Reshaping a nanobody interface on the sulfurtransferase subunit TusC

The starting design was a 126-residue nanobody that sat against a helix and neighbouring strands of TusC, a sulfurtransferase complex subunit from Methylococcaceae, making most of its contacts through CDR3. All structures and binding outcomes here are computed, and none has been checked by experiment.

Target sequence: MIKNFLFVMSQAPHDGAGVQETLDIILTTAAFDQSVSLLFLDDGVLQLHQRQQSEKVGLKDTAAIFQALQIYDVHEYFVESESLQHRGLKPGNLILPVQEVYRKDINALMRRFDRVISA

Starting nanobody: QVQLVESGGGLVQAGDSLRLSCAASGRISSNYAIAWFRQAPGKEREFVAAIDLSDDETYYADSVRGRFTISKDNAKNTVNLRMNSLKSEDTAIYYCAAVWFVSSDGRSRASAYRYWGQGTQVTVSS

Predicted starting complex, target first:
């Protein structure tokens, strides 16, 4: 039976690695034929910021992260709109093609998943 | 990946009924929202009806409420739009659309939907 997993990234990247640090866990879960989606909120939206990625991970690595997610059928990337706005970030400048979700709708989104994992 | 194919369009007389089907290639999960939109010549794409597969709740534009019914057919893996009491103003290309999650505010907005079919023409003559 396929379970729907949501990985919630709420903390700023440790050592600037960003989404790369959680990528192995995400891809391992997806490799066991489970449905995996990502949600970024609070300081977690900084994991999507290209500026921090350019200091530790080059711009070429942005494409590799996206390609790995696509290969493992991880296609749904959500971000809390208010978390972006508070930090002055725009969706067009992020390393993943996210869907914005307003704070009022985050609980409804989370209830769509069998498992919600804080990363 | 989700691909959507509409069928069932055609030319009918005012007052007739018609049934559209939206078939998904690949597996539509129980988390998707599926909607029908329509576009008449020279007009913007307009919301018709939606079904949220997670709870089977249905939603309708005011212009079709009471005449159109959206439903799912699990045996055929389709989402259907039954259109009764058709009017000339229902003439349009009808599109099936899908997205994994849509908010209540976004449900009627075409920009909220990720996957789209090619459309099927419905023409209602008086």
């Amino acid at each position: 039976m396929i379970k729907n997993f949501l990985f919630v990234m709420s903390q700023a990247p440790h050592d600037g690695a960003g989404v790369q640090e959680t990528l192995d866990i995400i891809l391992t879960t997806a490799a066991f034929d489970q449905s995996v989606s990502l949600l970024f909120l609070d300081d977690g939206v900084l994991q999507l910021h290209q500026r921090q990625q350019s200091e530790k991970v080059g711009l070429k690595d942005t494409a590799a992260i996206f390609q790995a997610l696509q290969i493992y059928d991880v296609h749904e990337y959500f971000v809390e709109s208010e978390s972006l706005q508070h930090r002055g970030l725009k969706p067009g400048n992020l390393i993943l093609p996210v869907q914005e979700v307003y704070r009022k709708d985050i609980n409804a989104l989370m209830r769509r998943f069998d498992r919600v994992i804080s990363a | 990946q989700v691909q959507l194919v509409e069928s069932g369009g055609g030319l009918v007389q005012a007052g007739d009924s018609l049934r559209l089907s939206c078939a998904a290639s690949g597996r539509i999960s129980s988390n998707y929202a599926i909607a029908w939109f329509r576009q008449a010549p020279g007009k913007e794409r307009e919301f018709v009806a939606a079904i949220d597969l997670s709870d089977d709740e249905t939603y309708y534009a005011d212009s079709v409420r009471g005449r159109f019914t959206i439903s799912k057919d699990n045996a055929k893996n389709t989402v259907n739009l039954r259109m009764n009491s058709l009017k000339s103003e229902d003439t349009a290309i009808y599109y099936c659309a899908a997205v994994w999650f849509v908010s209540s505010d976004g449900r009627s907005r075409a920009s909220a939907y990720r996957y789209w079919g090619q459309g099927t023409q419905v023409t209602v003559s008086s």

Residues are numbered sequentially along each chain, without an antibody numbering scheme. Changes were always in the nanobody, and each variant was compared with the parent, meaning the best design up to that point.

In CDR3, Trp100 rested on the target's Glu76, Arg112 and Phe113. Phe101 lay against the target's Phe78, Val101, Ala108, Leu109 and Arg112, with a backbone hydrogen bond to its Gln99. The nanobody's Ser103 touched target Asp105, its own Asp105 paired with target Lys104, and its Arg114 reached target His75 and Glu76. Asn31 in CDR1 and Asp52 and Ser54 in CDR2 all converged on the target's Arg112.

The first variant changed Arg114 to Lys, and predicted affinity rose. Lysine kept both of arginine's interactions, a salt bridge with target Glu76 and a hydrogen bond to the backbone of target His75. The new contact came from next door, where the nanobody's Tyr115 now hydrogen bonded to Glu76 too. Perhaps the smaller charged tip left room for a second partner at that carboxylate. This variant became the parent.

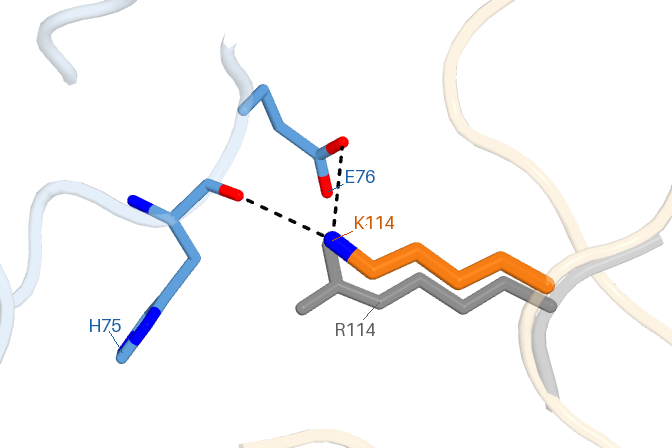
Arg114 to Lys beside target His75 and Glu76, with the old side chain in gray, the new one in orange and target residues in blue. In every panel, a dashed line is a polar contact in that particular model; a bond that most other predictions lack is treated as absent in the text.

Changing Trp100 to His together with Tyr115 to His was expected to reduce affinity sharply. The variant could not be placed on the target with confidence, so there were no new contacts to inspect. Histidine is smaller and more polar than the tryptophan that had covered target Glu76, Arg112 and Phe113, and has less reach than the tyrosine that had bonded to Glu76. Either change could have been responsible.

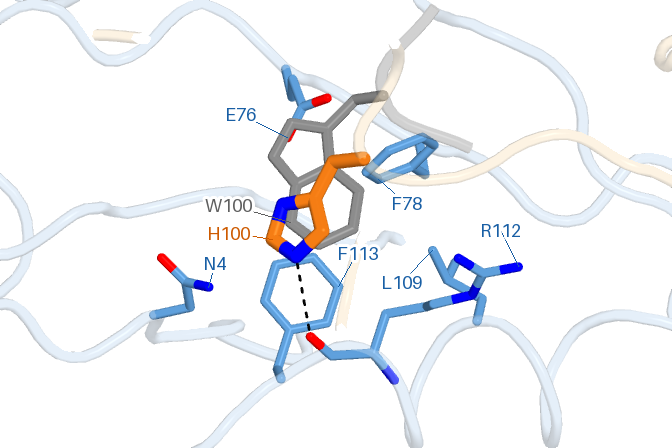
Trp100 to His, shown with target residues including Glu76, Phe78, Arg112 and Phe113.

With Arg27 to Gly and Tyr115 to Gly, predicted affinity fell steeply. Again no reliable binding arrangement emerged. In the parent, Arg27 of CDR1 formed a salt bridge with target Asp73 while Tyr115 bonded to target Glu76. Glycine offers neither interaction and also loosens the backbone.

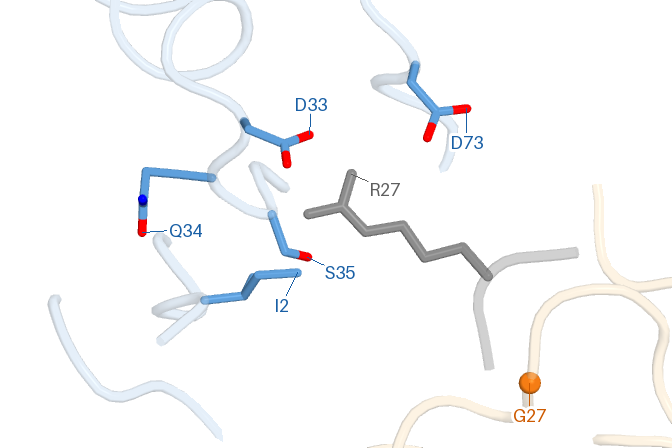
Arg27 to Gly, overlaid on the earlier design's pose, near target Asp33, Gln34 and Asp73.

Tyr115 to Asn on its own was expected to give a much weaker binder. Its position on the target was also uncertain. Asparagine can donate a hydrogen bond, but it is probably too short to stand in for tyrosine at target Glu76, and it lacks the ring's bulk. Replacing Tyr115 might therefore have been enough to account for the two preceding results.

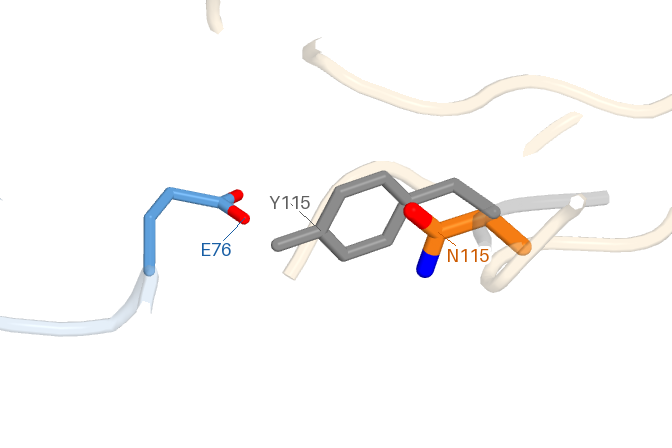
Tyr115 to Asn next to target Glu76.

The next variant combined Ala33 to Ile with Ser54 to Arg and was expected to enhance affinity. Ala33 in CDR1 had made no consistent contact, whereas isoleucine just reached target Arg112. Ser54 had only grazed that residue, but Arg54 lay against it and hydrogen bonded to its backbone. Despite their like charges, arginines can stack, and the nanobody's Asp52 may have offset the repulsion. Trp100 also shifted, trading its packing on Arg112 for a backbone hydrogen bond and picking up target Asn4 and Phe78. Both changes went into the new parent, with their separate contributions unresolved.

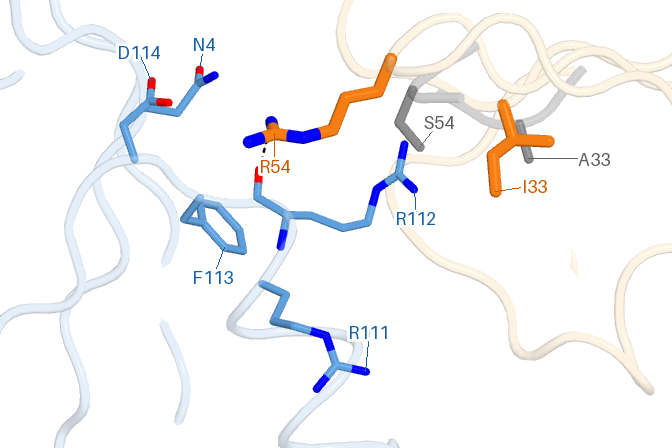
Ser54 to Arg and Ala33 to Ile around target Arg111, Arg112 and Phe113.

Predicted affinity dropped heavily when Lys114 was changed to Leu. Leucine made no lasting contact with the target, so the salt bridge to its Glu76 and the bond to its His75 backbone disappeared. The hydrogen bond from Tyr115 to Glu76 went with them. A hydrocarbon side chain has nothing to offer a carboxylate or a backbone carbonyl, and the lysine seems to have supported its neighbour as well.

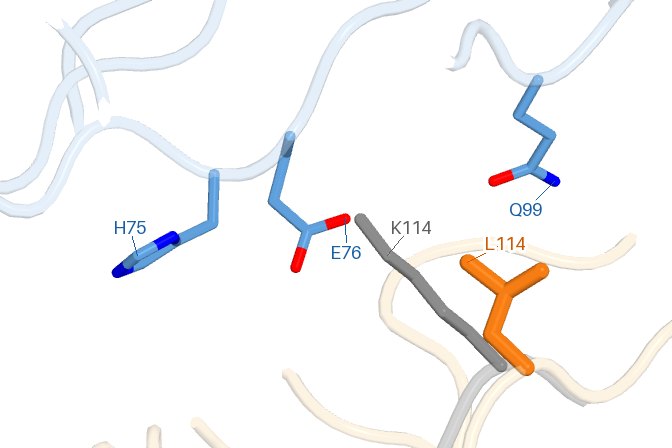
Lys114 to Leu with target His75, Glu76 and Gln99.

A variant carrying Tyr32 to Asp and Ile33 to Val was expected to be a far weaker binder. Tyr32 in CDR1 had been another hydrogen bond partner of target Glu76. Aspartate lost that contact, and Tyr115 lost its bond too, while valine brushed target Arg112 much as isoleucine had. The contacts point toward position 32, where a donor gave way to a short acid with the same charge as Glu76, although that change was not tested alone.

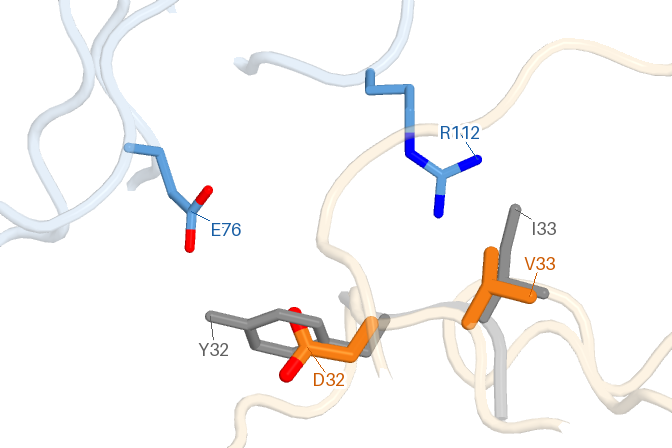
Tyr32 to Asp and Ile33 to Val with target Glu76 and Arg112.

Arg54 to Leu with Phe101 to Leu was expected to reduce affinity greatly. No trustworthy pose was found. Leucine at 54 could not supply arginine's hydrogen bond to the target Arg112 backbone. At 101 it stayed hydrophobic, but may have been too small to replace a flat ring spanning target Val101, Asp105, Ala108, Leu109 and Arg112.

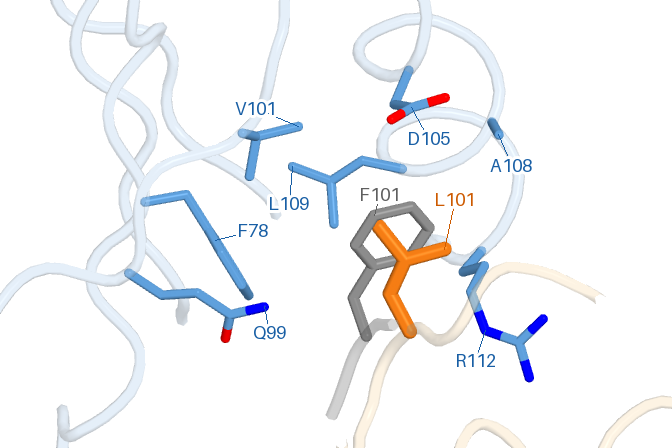
Phe101 to Leu among target Phe78, Val101, Ala108, Leu109 and Arg112.

Changing Arg27 to Lys left predicted affinity about the same. In this parent, arginine formed a salt bridge with target Asp33 and a hydrogen bond to the backbone of target Gln34. Lysine made neither and only skimmed target Ile2. Arg27 had already switched partners between designs, which suggests a mobile side chain whose contacts were worth little. The parent was retained.

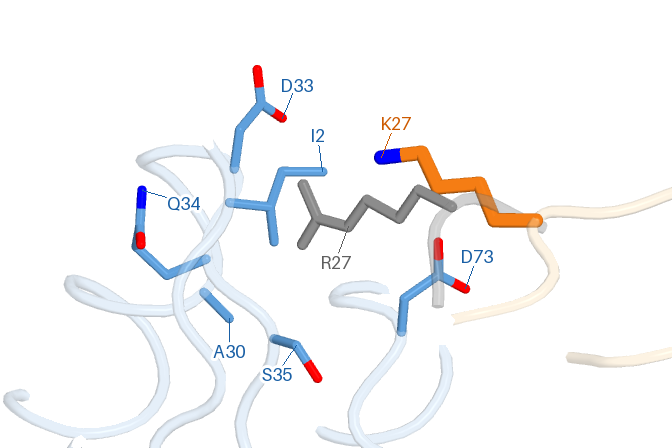
Arg27 to Lys near target Ile2, Asp33, Gln34 and Asp73.

Two reversions together, Arg54 to Ser and Lys114 to Arg, were expected to give a weaker binder. Serine gave up the packing and backbone hydrogen bond at target Arg112, keeping only a faint touch, though the nanobody's Asn31 gained a bond to that backbone. Arg114 made the same contacts as lysine. The result agreed with the earlier gains without showing which reversion mattered more.

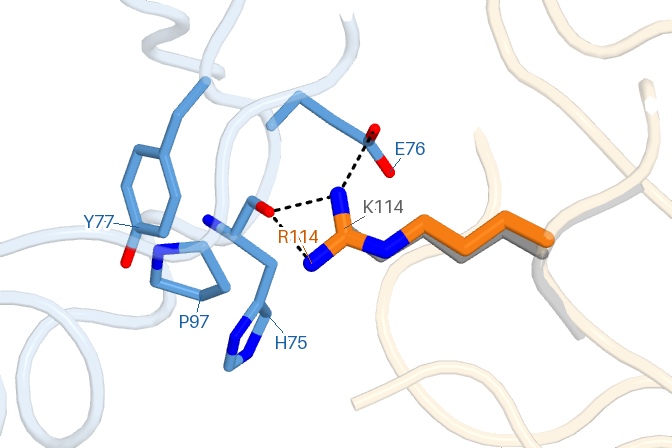
Lys114 to Arg beside target His75, Glu76 and Tyr77.

Ser103 to Asp lowered predicted affinity. Serine had made only light contact with Asp105 on the target helix, and aspartate put a negative charge close to that same acid. Repulsion is the likely explanation, and it illustrates how a position that adds little contact can still impose a cost.

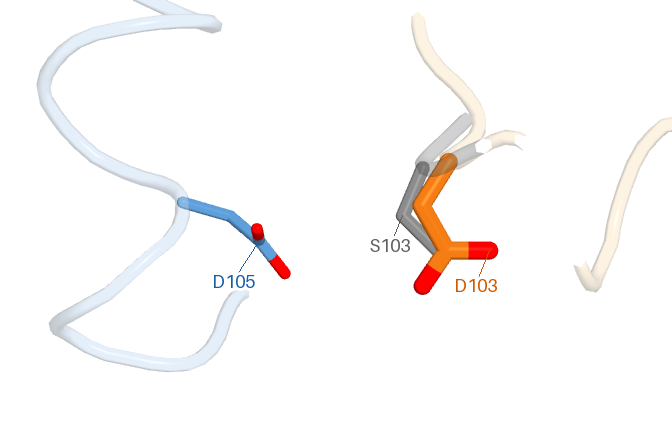
Ser103 to Asp facing target Asp105.

Pairing Lys114 to Arg with Tyr115 to Leu was expected to reduce affinity. Arginine kept the salt bridge with target Glu76 but lost the bond to the target His75 backbone, and leucine made no persistent contact. The decline was milder than with histidine, glycine or asparagine at 115. Hydrophobic bulk may have preserved part of tyrosine's role, but those variants had an earlier parent, so the comparison is loose.

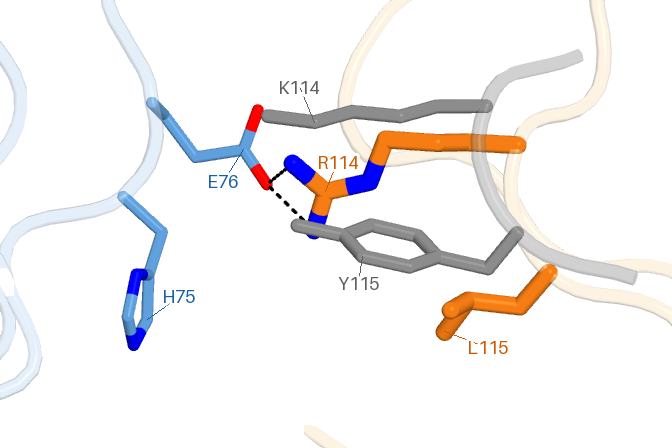
Lys114 to Arg and Tyr115 to Leu with target His75 and Glu76.

Asp52 to Trp and Phe101 to Thr together were expected to make a much weaker binder. The complex could not be modelled confidently. Tryptophan replaced the acid that paired with target Arg112 with a bulky neutral ring, while threonine offered little to cover the hydrophobic patch around target Val101, Ala108 and Leu109. Both are plausible causes.

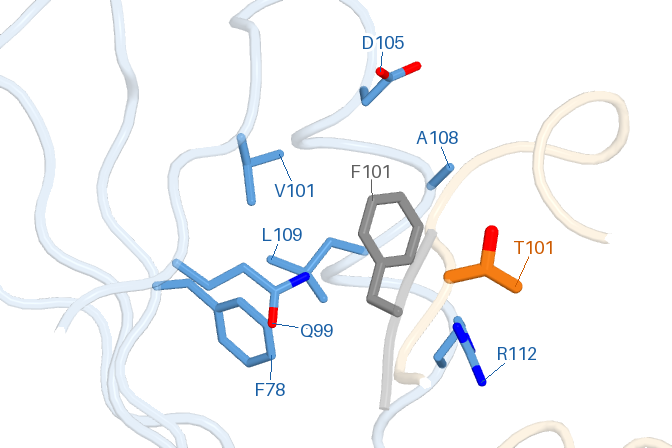
Phe101 to Thr with target Phe78, Val101, Ala108, Leu109 and Arg112.

For Tyr32 to Phe with Phe101 to His, predicted affinity fell a long way. Without the hydroxyl, residue 32 hardly met target Glu76. His101 lost phenylalanine's packing and its bond to target Gln99, making only a backbone hydrogen bond to target Arg112. The nanobody's loops rearranged, with Trp100 taking over Gln99, Val102 reaching target Phe78 and Asn31 bonding to Arg112. Meanwhile Asp52 lost its salt bridge, and Trp100 lost its contact with target Asn4 and its bond to Arg112. Keeping rings at both positions was evidently not enough.

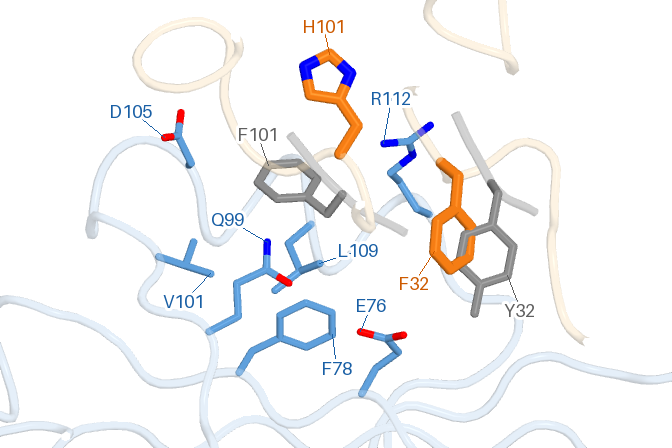
Phe101 to His and Tyr32 to Phe with target Glu76, Phe78, Gln99, Leu109 and Arg112.

Trp100 to Leu with Ser103 to Pro was expected to produce a stronger binder. Leucine kept the contacts with target Glu76, Phe78 and Phe113 and the backbone bond to target Arg112, and now packed against Arg112 as well. It let go of target Asn4, which Ser30 and Asn31 of CDR1 took up, and Asn31 also gained a bond to the Arg112 backbone. The smaller side chain may have let CDR1 settle closer. Proline touched target Asp105 as lightly as serine had, but could have stiffened CDR3, so the credit cannot be divided. This pair was carried forward as the parent.

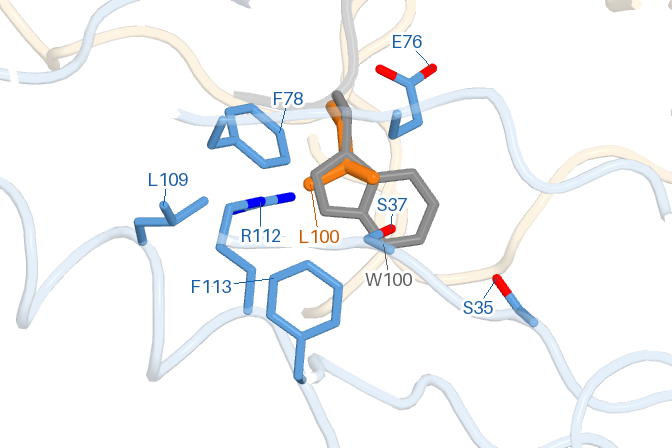
Trp100 to Leu among target Glu76, Phe78, Leu109, Arg112 and Phe113.

Ser29 to Leu and Ser30 to Leu together made little difference to predicted affinity. Both serines had hydrogen bonded to target Asn4. Leu29 lost contact, while Leu30 leaned on target Ile2 and Asn4. The nanobody's Arg27 gained a bond to the backbone of target Asp73 as its Gln1 lost a bond to that residue. These exchanges apparently balanced out, and the parent stayed.

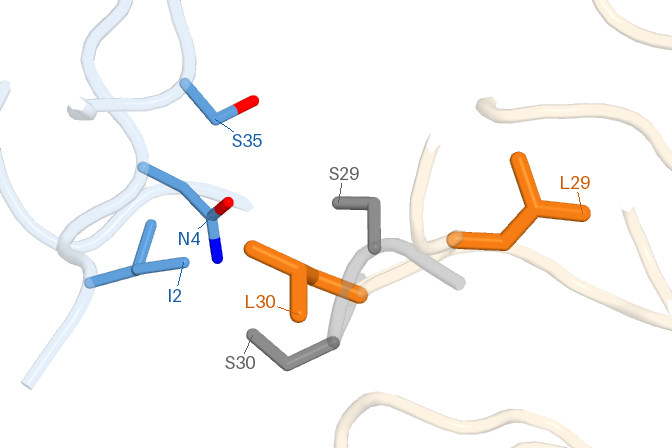
Ser29 to Leu and Ser30 to Leu near target Ile2, Asn4 and Ser35.

Predicted affinity fell with Asn31 to Ser and Asp52 to Glu. Serine kept both hydrogen bonds to target Arg112, packed against it, and bonded to target Asn4 where asparagine had packed. Glutamate kept the salt bridge with Arg112. Elsewhere in the nanobody, Ser30 lost its bond to Asn4 and Ile33 its packing on Arg112, while Arg27 gained contacts with target Ala30 and Asp73. The contacts do not clearly explain the decline.

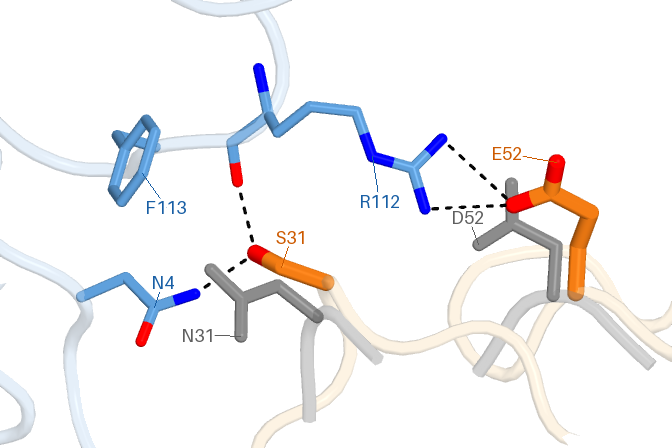
Asn31 to Ser and Asp52 to Glu with target Asn4, Arg112 and Phe113.

Arg27 to Ser with Ser30 to Tyr was expected to leave affinity essentially unchanged. Arginine had only brushed target Asp33, and serine hydrogen bonded to target Asp73. Tyr30 exchanged the bond to target Asn4 for bonds to target Asp114 and the backbone of target Ile2. New hydrogen bonds at this edge brought no clear benefit, perhaps because they competed with water, and neither change was kept.

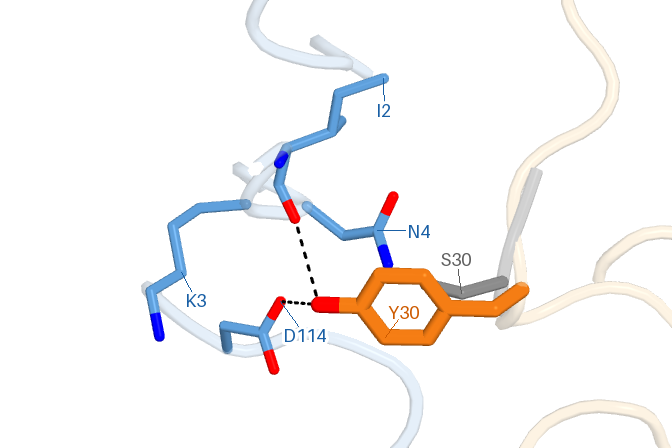
Ser30 to Tyr near target Ile2, Lys3, Asn4 and Asp114.

The best design overall carried Ala33 to Ile, Ser54 to Arg, Trp100 to Leu, Ser103 to Pro and Arg114 to Lys. Its interface was modelled with confidence, and it was expected to be a much stronger binder than the starting nanobody.

Final nanobody: QVQLVESGGGLVQAGDSLRLSCAASGRISSNYIIAWFRQAPGKEREFVAAIDLRDDETYYADSVRGRFTISKDNAKNTVNLRMNSLKSEDTAIYYCAAVLFVPSDGRSRASAYKYWGQGTQVTVSS

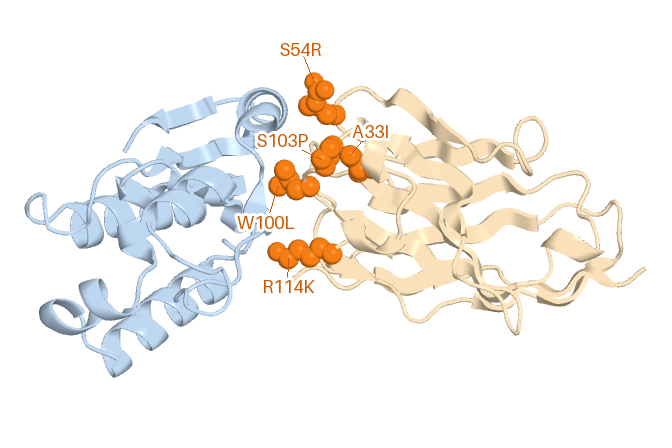
The whole final complex, with the target in pale blue, the nanobody in pale orange and side chains that differ from the start as orange spheres.

The predictions favor a binder that holds three neighbouring parts of TusC. At target Glu76 and His75, they favor a positive side chain at nanobody position 114, preferably lysine, with tyrosines at 32 and 115 bonding to the carboxylate. On the hydrophobic surface formed by target Phe78, Val101, Ala108, Leu109 and Phe113, they favor phenylalanine at nanobody position 101 beside leucine at 100, accompanied by proline at 103. Around target Arg112, they favor the nanobody's Asp52 for the charge, Asn31 for backbone hydrogen bonds, and Ile33 and Arg54 for packing. Several of these preferences rest on paired changes.

The predictions argue against removing the charge at nanobody position 114, replacing either tyrosine, putting a smaller or more polar residue at 101, or placing an acid at 103 opposite target Asp105. Nanobody positions 27, 29 and 30 tolerated varied side chains, but new contacts there did not improve predicted affinity.